# Nanobody substitutions against a helix-turn-helix domain-containing protein

Target, a helix-turn-helix domain-containing protein: MYKPPSKNLLRAARVALGFDQQKLADLSGLSVRTVYRVEKGDALLESVLEIQKALEREGIEFVDETDSKGSGIRLPKEADATHKK

Starting nanobody, numbered sequentially along the chain: QVQLQESGGGLVQPGGSLRLSCAASGSISNIYLMGWYRQTPGNQRELVATIFSDGSKKYADSLKGRFTISRENAENTVYLQMNSLKPEDTAIYYCKYLVRRGRLTFDDYWGQGTQVTVSS

Co-folded model of the target and the binder:
């Protein structure tokens, strides 16, 4: 059974990368309204998958649950704050 | 400083076609995507189409089938072919380049806009 990342994991990943919803929309080739709907749990699976792919392209790894831990995210390695420009 | 300039807008009858182009005034490296947006008075800019550096394309759902985005490899020029134009396509059309500057940092470049008017 396929299970995309939850809306909360997708939002956490975006925030952890320092992106606002508009930037994630830009990187995904989606409207900002679509990003909003994905994060509210209100969007089609196709949109959820596009957001997931965009976050993965920027270095997020979505990890499945284990026997002892729920699902989660791993962040890309960061160099320093100058990359926020 | 690089600037983007759209061209190809104008007045056209319903059912007609226009081809918009967008060119940069200088060299831009590390372009991750180029796109087209449009705006009507009193509304926010809406996404029309995007082309990624790998050549993949995405379109707003409501516009699929009538508009085609493409790029010219040598000049980093982006085009929007608009067919079967309808009065509701009347808007100012803007191009946008998204340029990667670091791992997680990007610059947005916007054009000045070109008017497309579809009326009989």
């Amino acid at each position: 059974m396929y299970k995309p990342p939850s809306k909360n994991l997708l939002r956490a990943a975006r925030v952890a990368l320092g992106f606002d919803q508009q930037k994630l929309a830009d990187l995904s080739g989606l409207s900002v309204r679509t990003v909003y709907r994905v994060e509210k749990g209100d969007a089609l699976l196709e949109s959820v998958l596009e957001i997931q792919k965009a976050l993965e392209r920027e270095g997020i790894e979505f990890v499945d649950e284990t026997d002892s831990k729920g699902s989660g995210i791993r962040l890309p390695k960061e160099a320093d704050a100058t990359h926020k420009k | 400083q690089v600037q983007l300039q759209e061209s190809g807008g104008g007045l056209v009858q319903p059912g007609g076609s226009l081809r918009l182009s967008c060119a940069a005034s200088g060299s831009i490296s590390n372009i991750y995507l180029m796109g087209w947006y449009r705006q009507t008075p009193g509304n926010q800019r809406e996404l029309v189409a995007t082309i990624f550096s790998d050549g993949s394309k995405k379109y707003a759902d409501s516009l699929k089938g009538r508009f085609t985005i493409s790029r010219e490899n040598a000049e980093n020029t982006v085009y929007l072919q608009m067919n079967s134009l309808k009065p509701e396509d009347t808007a100012i059309y803007y191009c946008k380049y998204l340029v990667r500057r670091g791992r997680l940092t990007f610059d947005d470049y916007w054009g000045q806009g070109t008017q497309v008017t579809v009326s009989s």

All structures and binding outcomes below were computed, and none was measured.

## T to D at position 105

This CDR3 substitution left predicted binding about the same as in the starting design, which remained the template (the best design so far). T105 had rested against target H83 and K85 and hydrogen-bonded to the K85 backbone, whereas D105 made no lasting contact. The target's tail therefore seemed to contribute little.

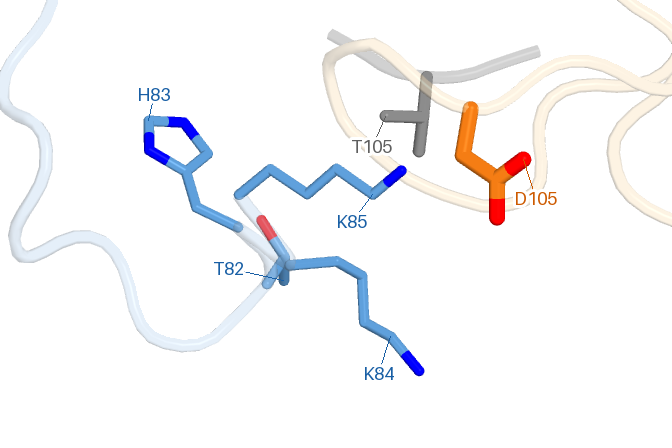
T to D at position 105 near target T82, H83, K84 and K85, with the old side chain gray, the new one orange and target residues blue. Only one of the repeated predictions is pictured each time, with dashes for its possible hydrogen bonds; only those that persist from model to model count as bonds in the text.

## R to Q at position 100

Predicted binding was weaker with Q at this CDR3 position. R100 had formed a salt bridge with target E58, which neutral glutamine cannot reproduce. The variant had no reliable pose, suggesting that the charge pair helped to anchor the loop.

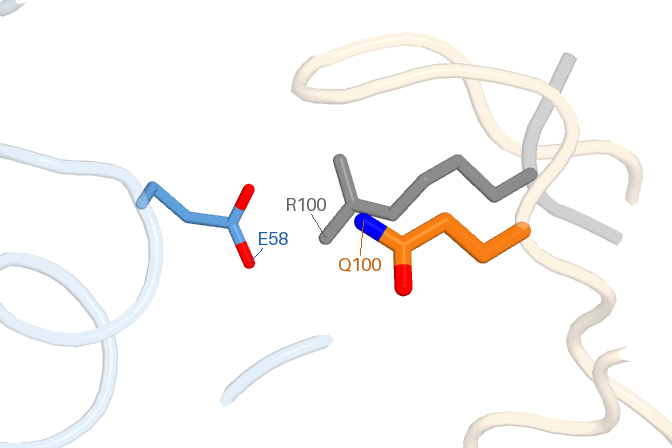
R to Q at position 100, with target E58.

## T to I at position 50 and K to S at position 96

Together, these substitutions weakened predicted binding. T50 in CDR2 had only grazed target G29, while K96 in CDR3 had formed a salt bridge with target D26. Losing that bridge was a plausible cause, but the variant could not be placed reliably and neither substitution was tested alone.

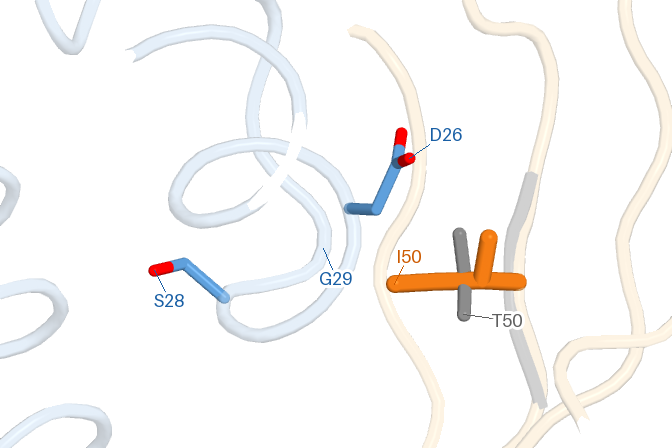
T to I at position 50, with the variant laid onto the earlier design's pose, near target D26, S28 and G29.

## L to K at position 104

Lysine at this CDR3 position made little difference to predicted binding. L104 had lain against target L17 and F19, which K104 only brushed. The binder also lost the salt bridge from D108 to target K23 but gained one from K58 to target E46, so losses and gains may have balanced.

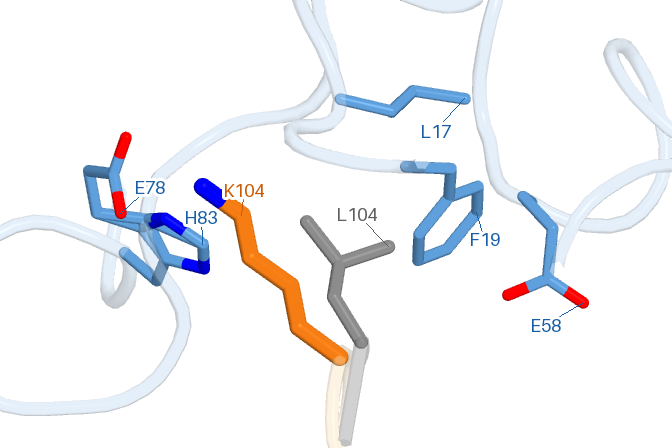
L to K at position 104, with target L17, F19, E58, E78 and H83.

## L to Q at position 104

Predicted binding was again essentially unchanged. Q104 kept leucine's contact with target F19 and hydrogen-bonded to the backbone of target L17. The position evidently tolerated long polar side chains, but the template retained leucine.

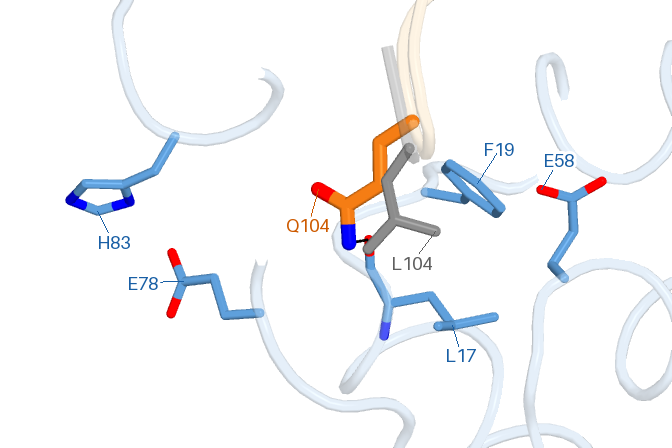
L to Q at position 104, with target L17, F19, E58, E78 and H83.

## L to N at position 33

This CDR1 substitution made predicted binding much stronger, and the variant became the template. L33 had scarcely reached target D26, whereas N33 hydrogen-bonded to its backbone. A short amide probably suited this exposed backbone better than leucine, whose side chain cannot form hydrogen bonds. Binder T50 also settled against target G29, and binder L98 against D26.

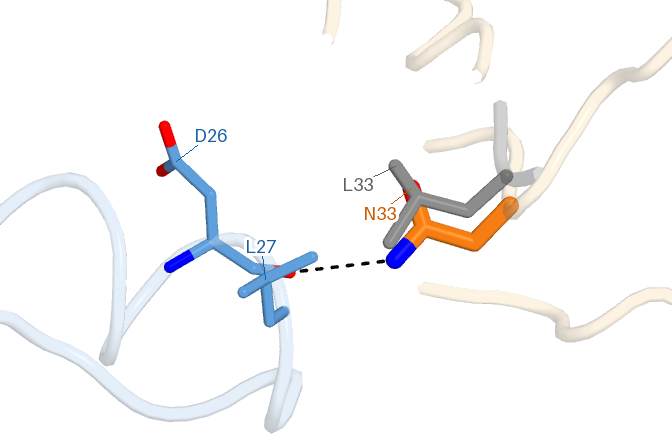
L to N at position 33, with target D26 and L27.

## S to N at position 53

Predicted binding held level after this CDR2 substitution, which was not kept. Neither serine nor asparagine made a persistent contact with the target.

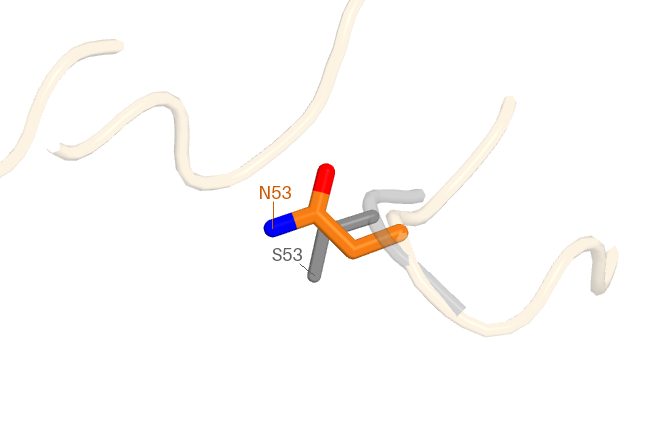
S to N at position 53, with no target residue close enough to be drawn.

## S to H at position 56 and R to H at position 103

The pair gave stronger predicted binding and was carried forward. In CDR2, S56 had made no stable contact, but the longer H56 lay against target E50 and hydrogen-bonded to it. In CDR3, position 103 exchanged contact with target A79 for contact with target P76. The new bond to the acidic E50 offered a reasonable explanation, although neither histidine was tested separately.

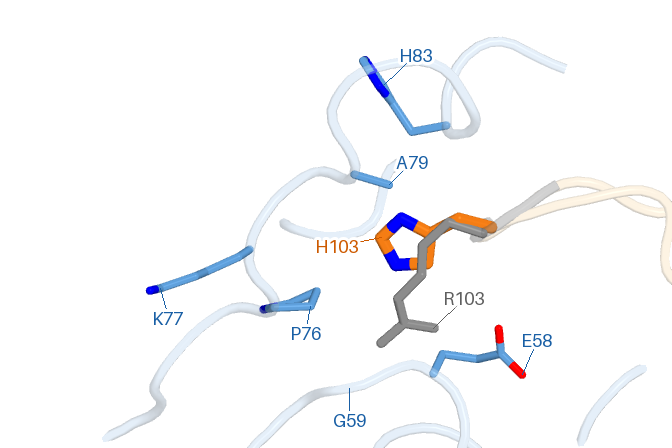
R to H at position 103, with target E58, G59, P76, K77, A79 and H83.

## N to P at position 33

With proline at this CDR1 position, predicted binding was much weaker. P33 touched target L27 but could not donate the hydrogen bond that N33 had made to the target D26 backbone. Neighboring binder Y32 also lost its hydrogen bonds to target R57 and the L27 backbone. Both leucine and proline thus fared worse than asparagine, consistent with a need for a polar group here.

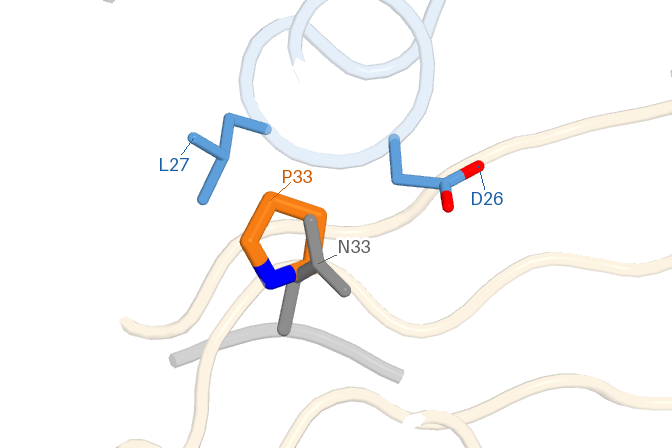
N to P at position 33, with target D26 and L27.

## K to T at position 57 and H to R at position 103

This variant had weaker predicted binding than the template. Position 57 in CDR2 made no lasting contact with either side chain. R103 hydrogen-bonded to the backbone of target E58, replacing histidine's contact with target P76, while binder L104 and F106 lost contact with E58. A less favorable CDR3 arrangement was possible, but the two substitutions were not separated.

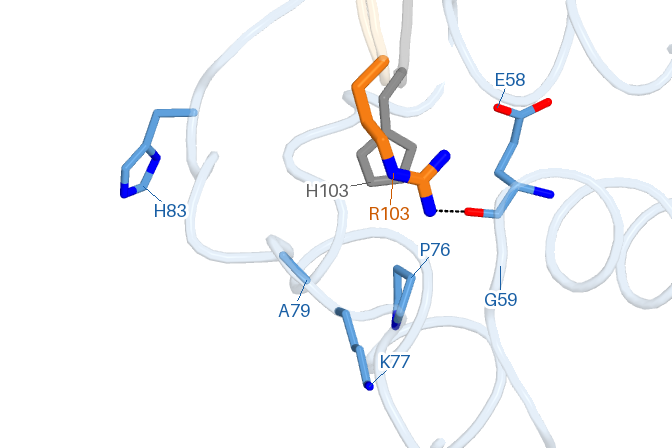
H to R at position 103, with target E58, G59, P76, K77, A79 and H83.

## T to Q at position 50 and D to Y at position 108

Predicted binding became much weaker with this pair. Q50 in CDR2 hydrogen-bonded to the target D26 backbone, where T50 had rested against target G29. In CDR3, D108 had sat near the like-charged D26, and Y108 lay against that residue and hydrogen-bonded to it. These apparently favorable contacts did not explain the result. Two larger side chains may have crowded the site, since binder L98 lost contact with target L27.

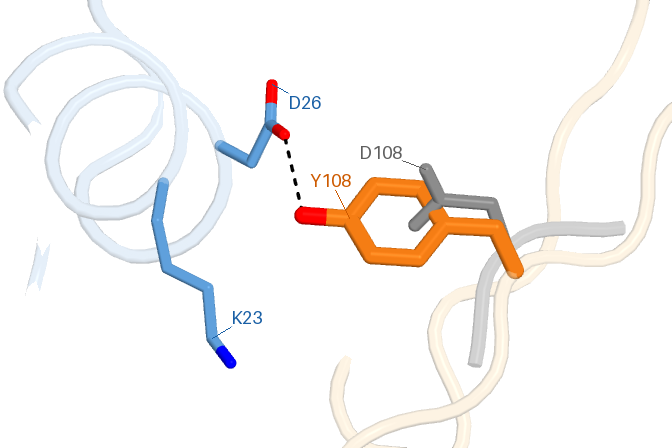
D to Y at position 108, with target K23 and D26.

## F to V at position 106

This single CDR3 substitution left predicted binding far weaker. F106 had contacted target L27 and E58, while V106 contacted L27 and target K23. Valine preserved the hydrophobic character but was probably too small to cover the same surface as the aromatic ring.

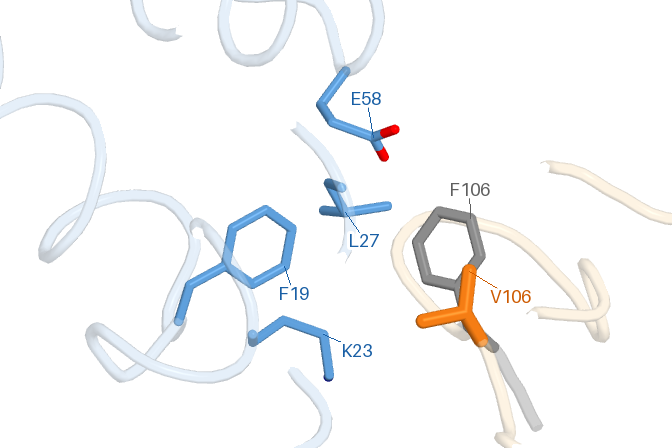
F to V at position 106, with target F19, K23, L27 and E58.

## S to N at position 53, with H56 and H103 present

Repeated on the newer template, this substitution again had no clear effect on predicted binding and was set aside. Position 53 still made no lasting contact, and binder F52 lost contact with target G29 at no evident cost.

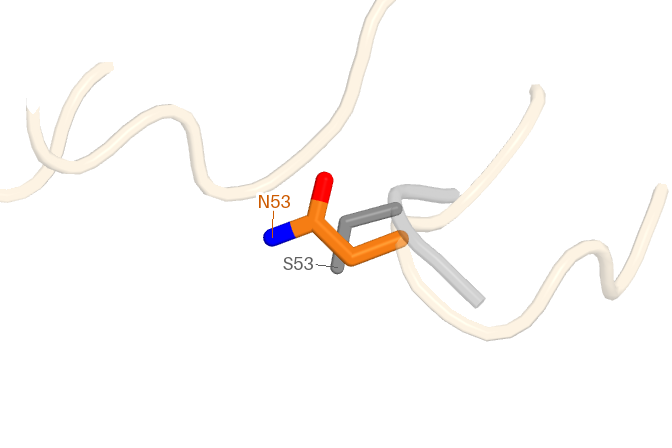
S to N at position 53, with no target residue near enough to be shown.

## T to I at position 105

Isoleucine here left predicted binding much as it was, and the template kept threonine. The hydrogen bond from T105 to the target K85 backbone disappeared without replacement. As with aspartate, contact with the target's tail appeared dispensable.

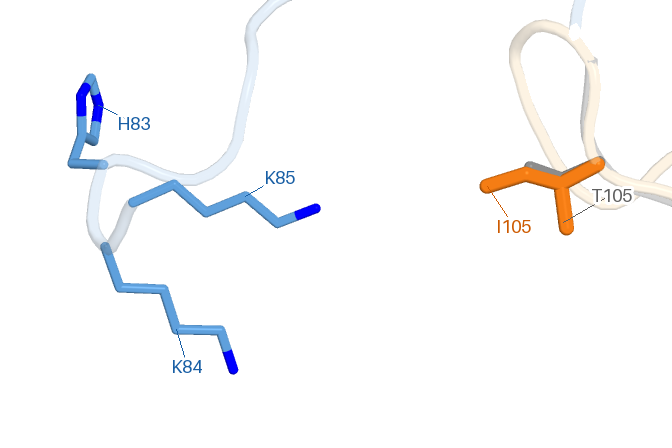
T to I at position 105, with target H83, K84 and K85.

## S to N at position 53, K to T at 57, K to T at 58 and H to R at 103

These substitutions together made predicted binding stronger, and all entered the template. Positions 53 and 57 remained without stable contacts. K58 in CDR2 had lain against target G29 and E50; the shorter T58 kept the E50 contact and hydrogen-bonded to the G29 backbone. R103 left target P76, hydrogen-bonded to the target L17 backbone and lay along target E78 and A79.

Earlier, T57 with R103 had weakened predicted binding, and N53 alone had been neutral. This pointed toward T58, whose hydroxyl could suit the exposed backbone of the glycine loop. It was never tested alone, however, and the different placement of R103 may also have contributed.

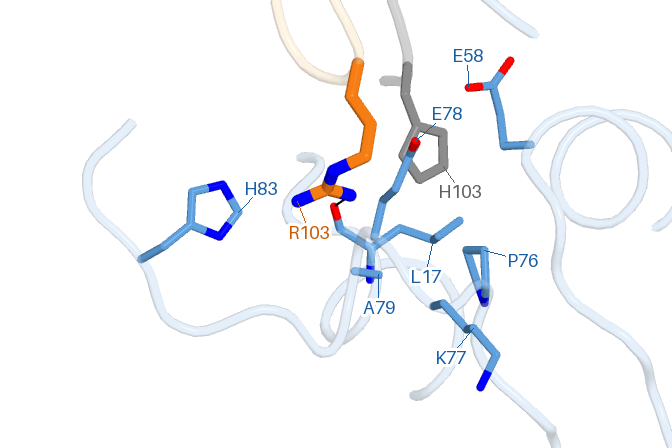
H to R at position 103, with target L17, E58, P76, K77, E78, A79 and H83.

## H to T at position 56, T to F at 58, L to G at 104 and T to S at 105

Predicted binding was much weaker for this variant, which adopted a different pose. In CDR2, the hydrogen bonds from H56 to target E50 and from T58 to target G29 were lost; T56 only grazed target K3, and F58 met target L45. In CDR3, G104 gave up leucine's contacts with target G18 and F19, and its backbone hydrogen-bonded to target E56. Position 105 made no lasting contact before or after. Removing several anchors at once probably displaced the binder, and no single substitution could be blamed.

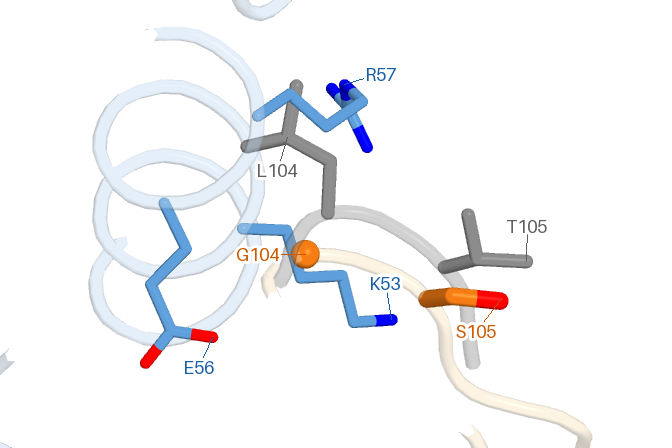
L to G at position 104 and T to S at position 105, with the old binder laid onto the new pose, near target K53, E56 and R57.

## The best design and what the predictions favored

Best design overall: QVQLQESGGGLVQPGGSLRLSCAASGSISNIYNMGWYRQTPGNQRELVATIFNDGHTTYADSLKGRFTISRENAENTVYLQMNSLKPEDTAIYYCKYLVRRGRLTFDDYWGQGTQVTVSS

This design carried L to N at position 33, S to N at 53, S to H at 56, K to T at 57 and K to T at 58, with position 103 restored to R. Its predicted binding was much stronger than that of the starting design, and its modelled interface was well defined.

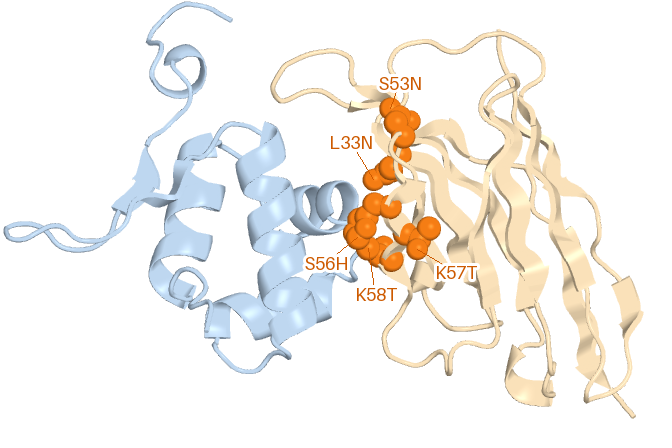
The whole final complex, with the target pale blue, the binder pale orange and side chains that differ from the start as orange spheres.

The interface centered on target D26 to L30, at the end of a helix and the following loop. Single substitutions most clearly favored a small polar amide at binder position 33 for the D26 backbone, a large aromatic at 106 over target F19, K23 and L27, and a positive charge at 100 for target E58. Combined substitutions gave less certain support to K96 opposite target D26, H56 opposite target E50, and threonines at 50 and 58 beside target G29. Binder Y32, F52 and L98 also covered target L27 but were not varied.

Positions 53 and 105 tolerated the substitutions tried singly, and 104 accepted long polar side chains. The predictions argued against leucine or proline at 33, a small side chain at 106, loss of charge at 100, enlarging 50 and 108 together, and removing several CDR2 and CDR3 anchors at once.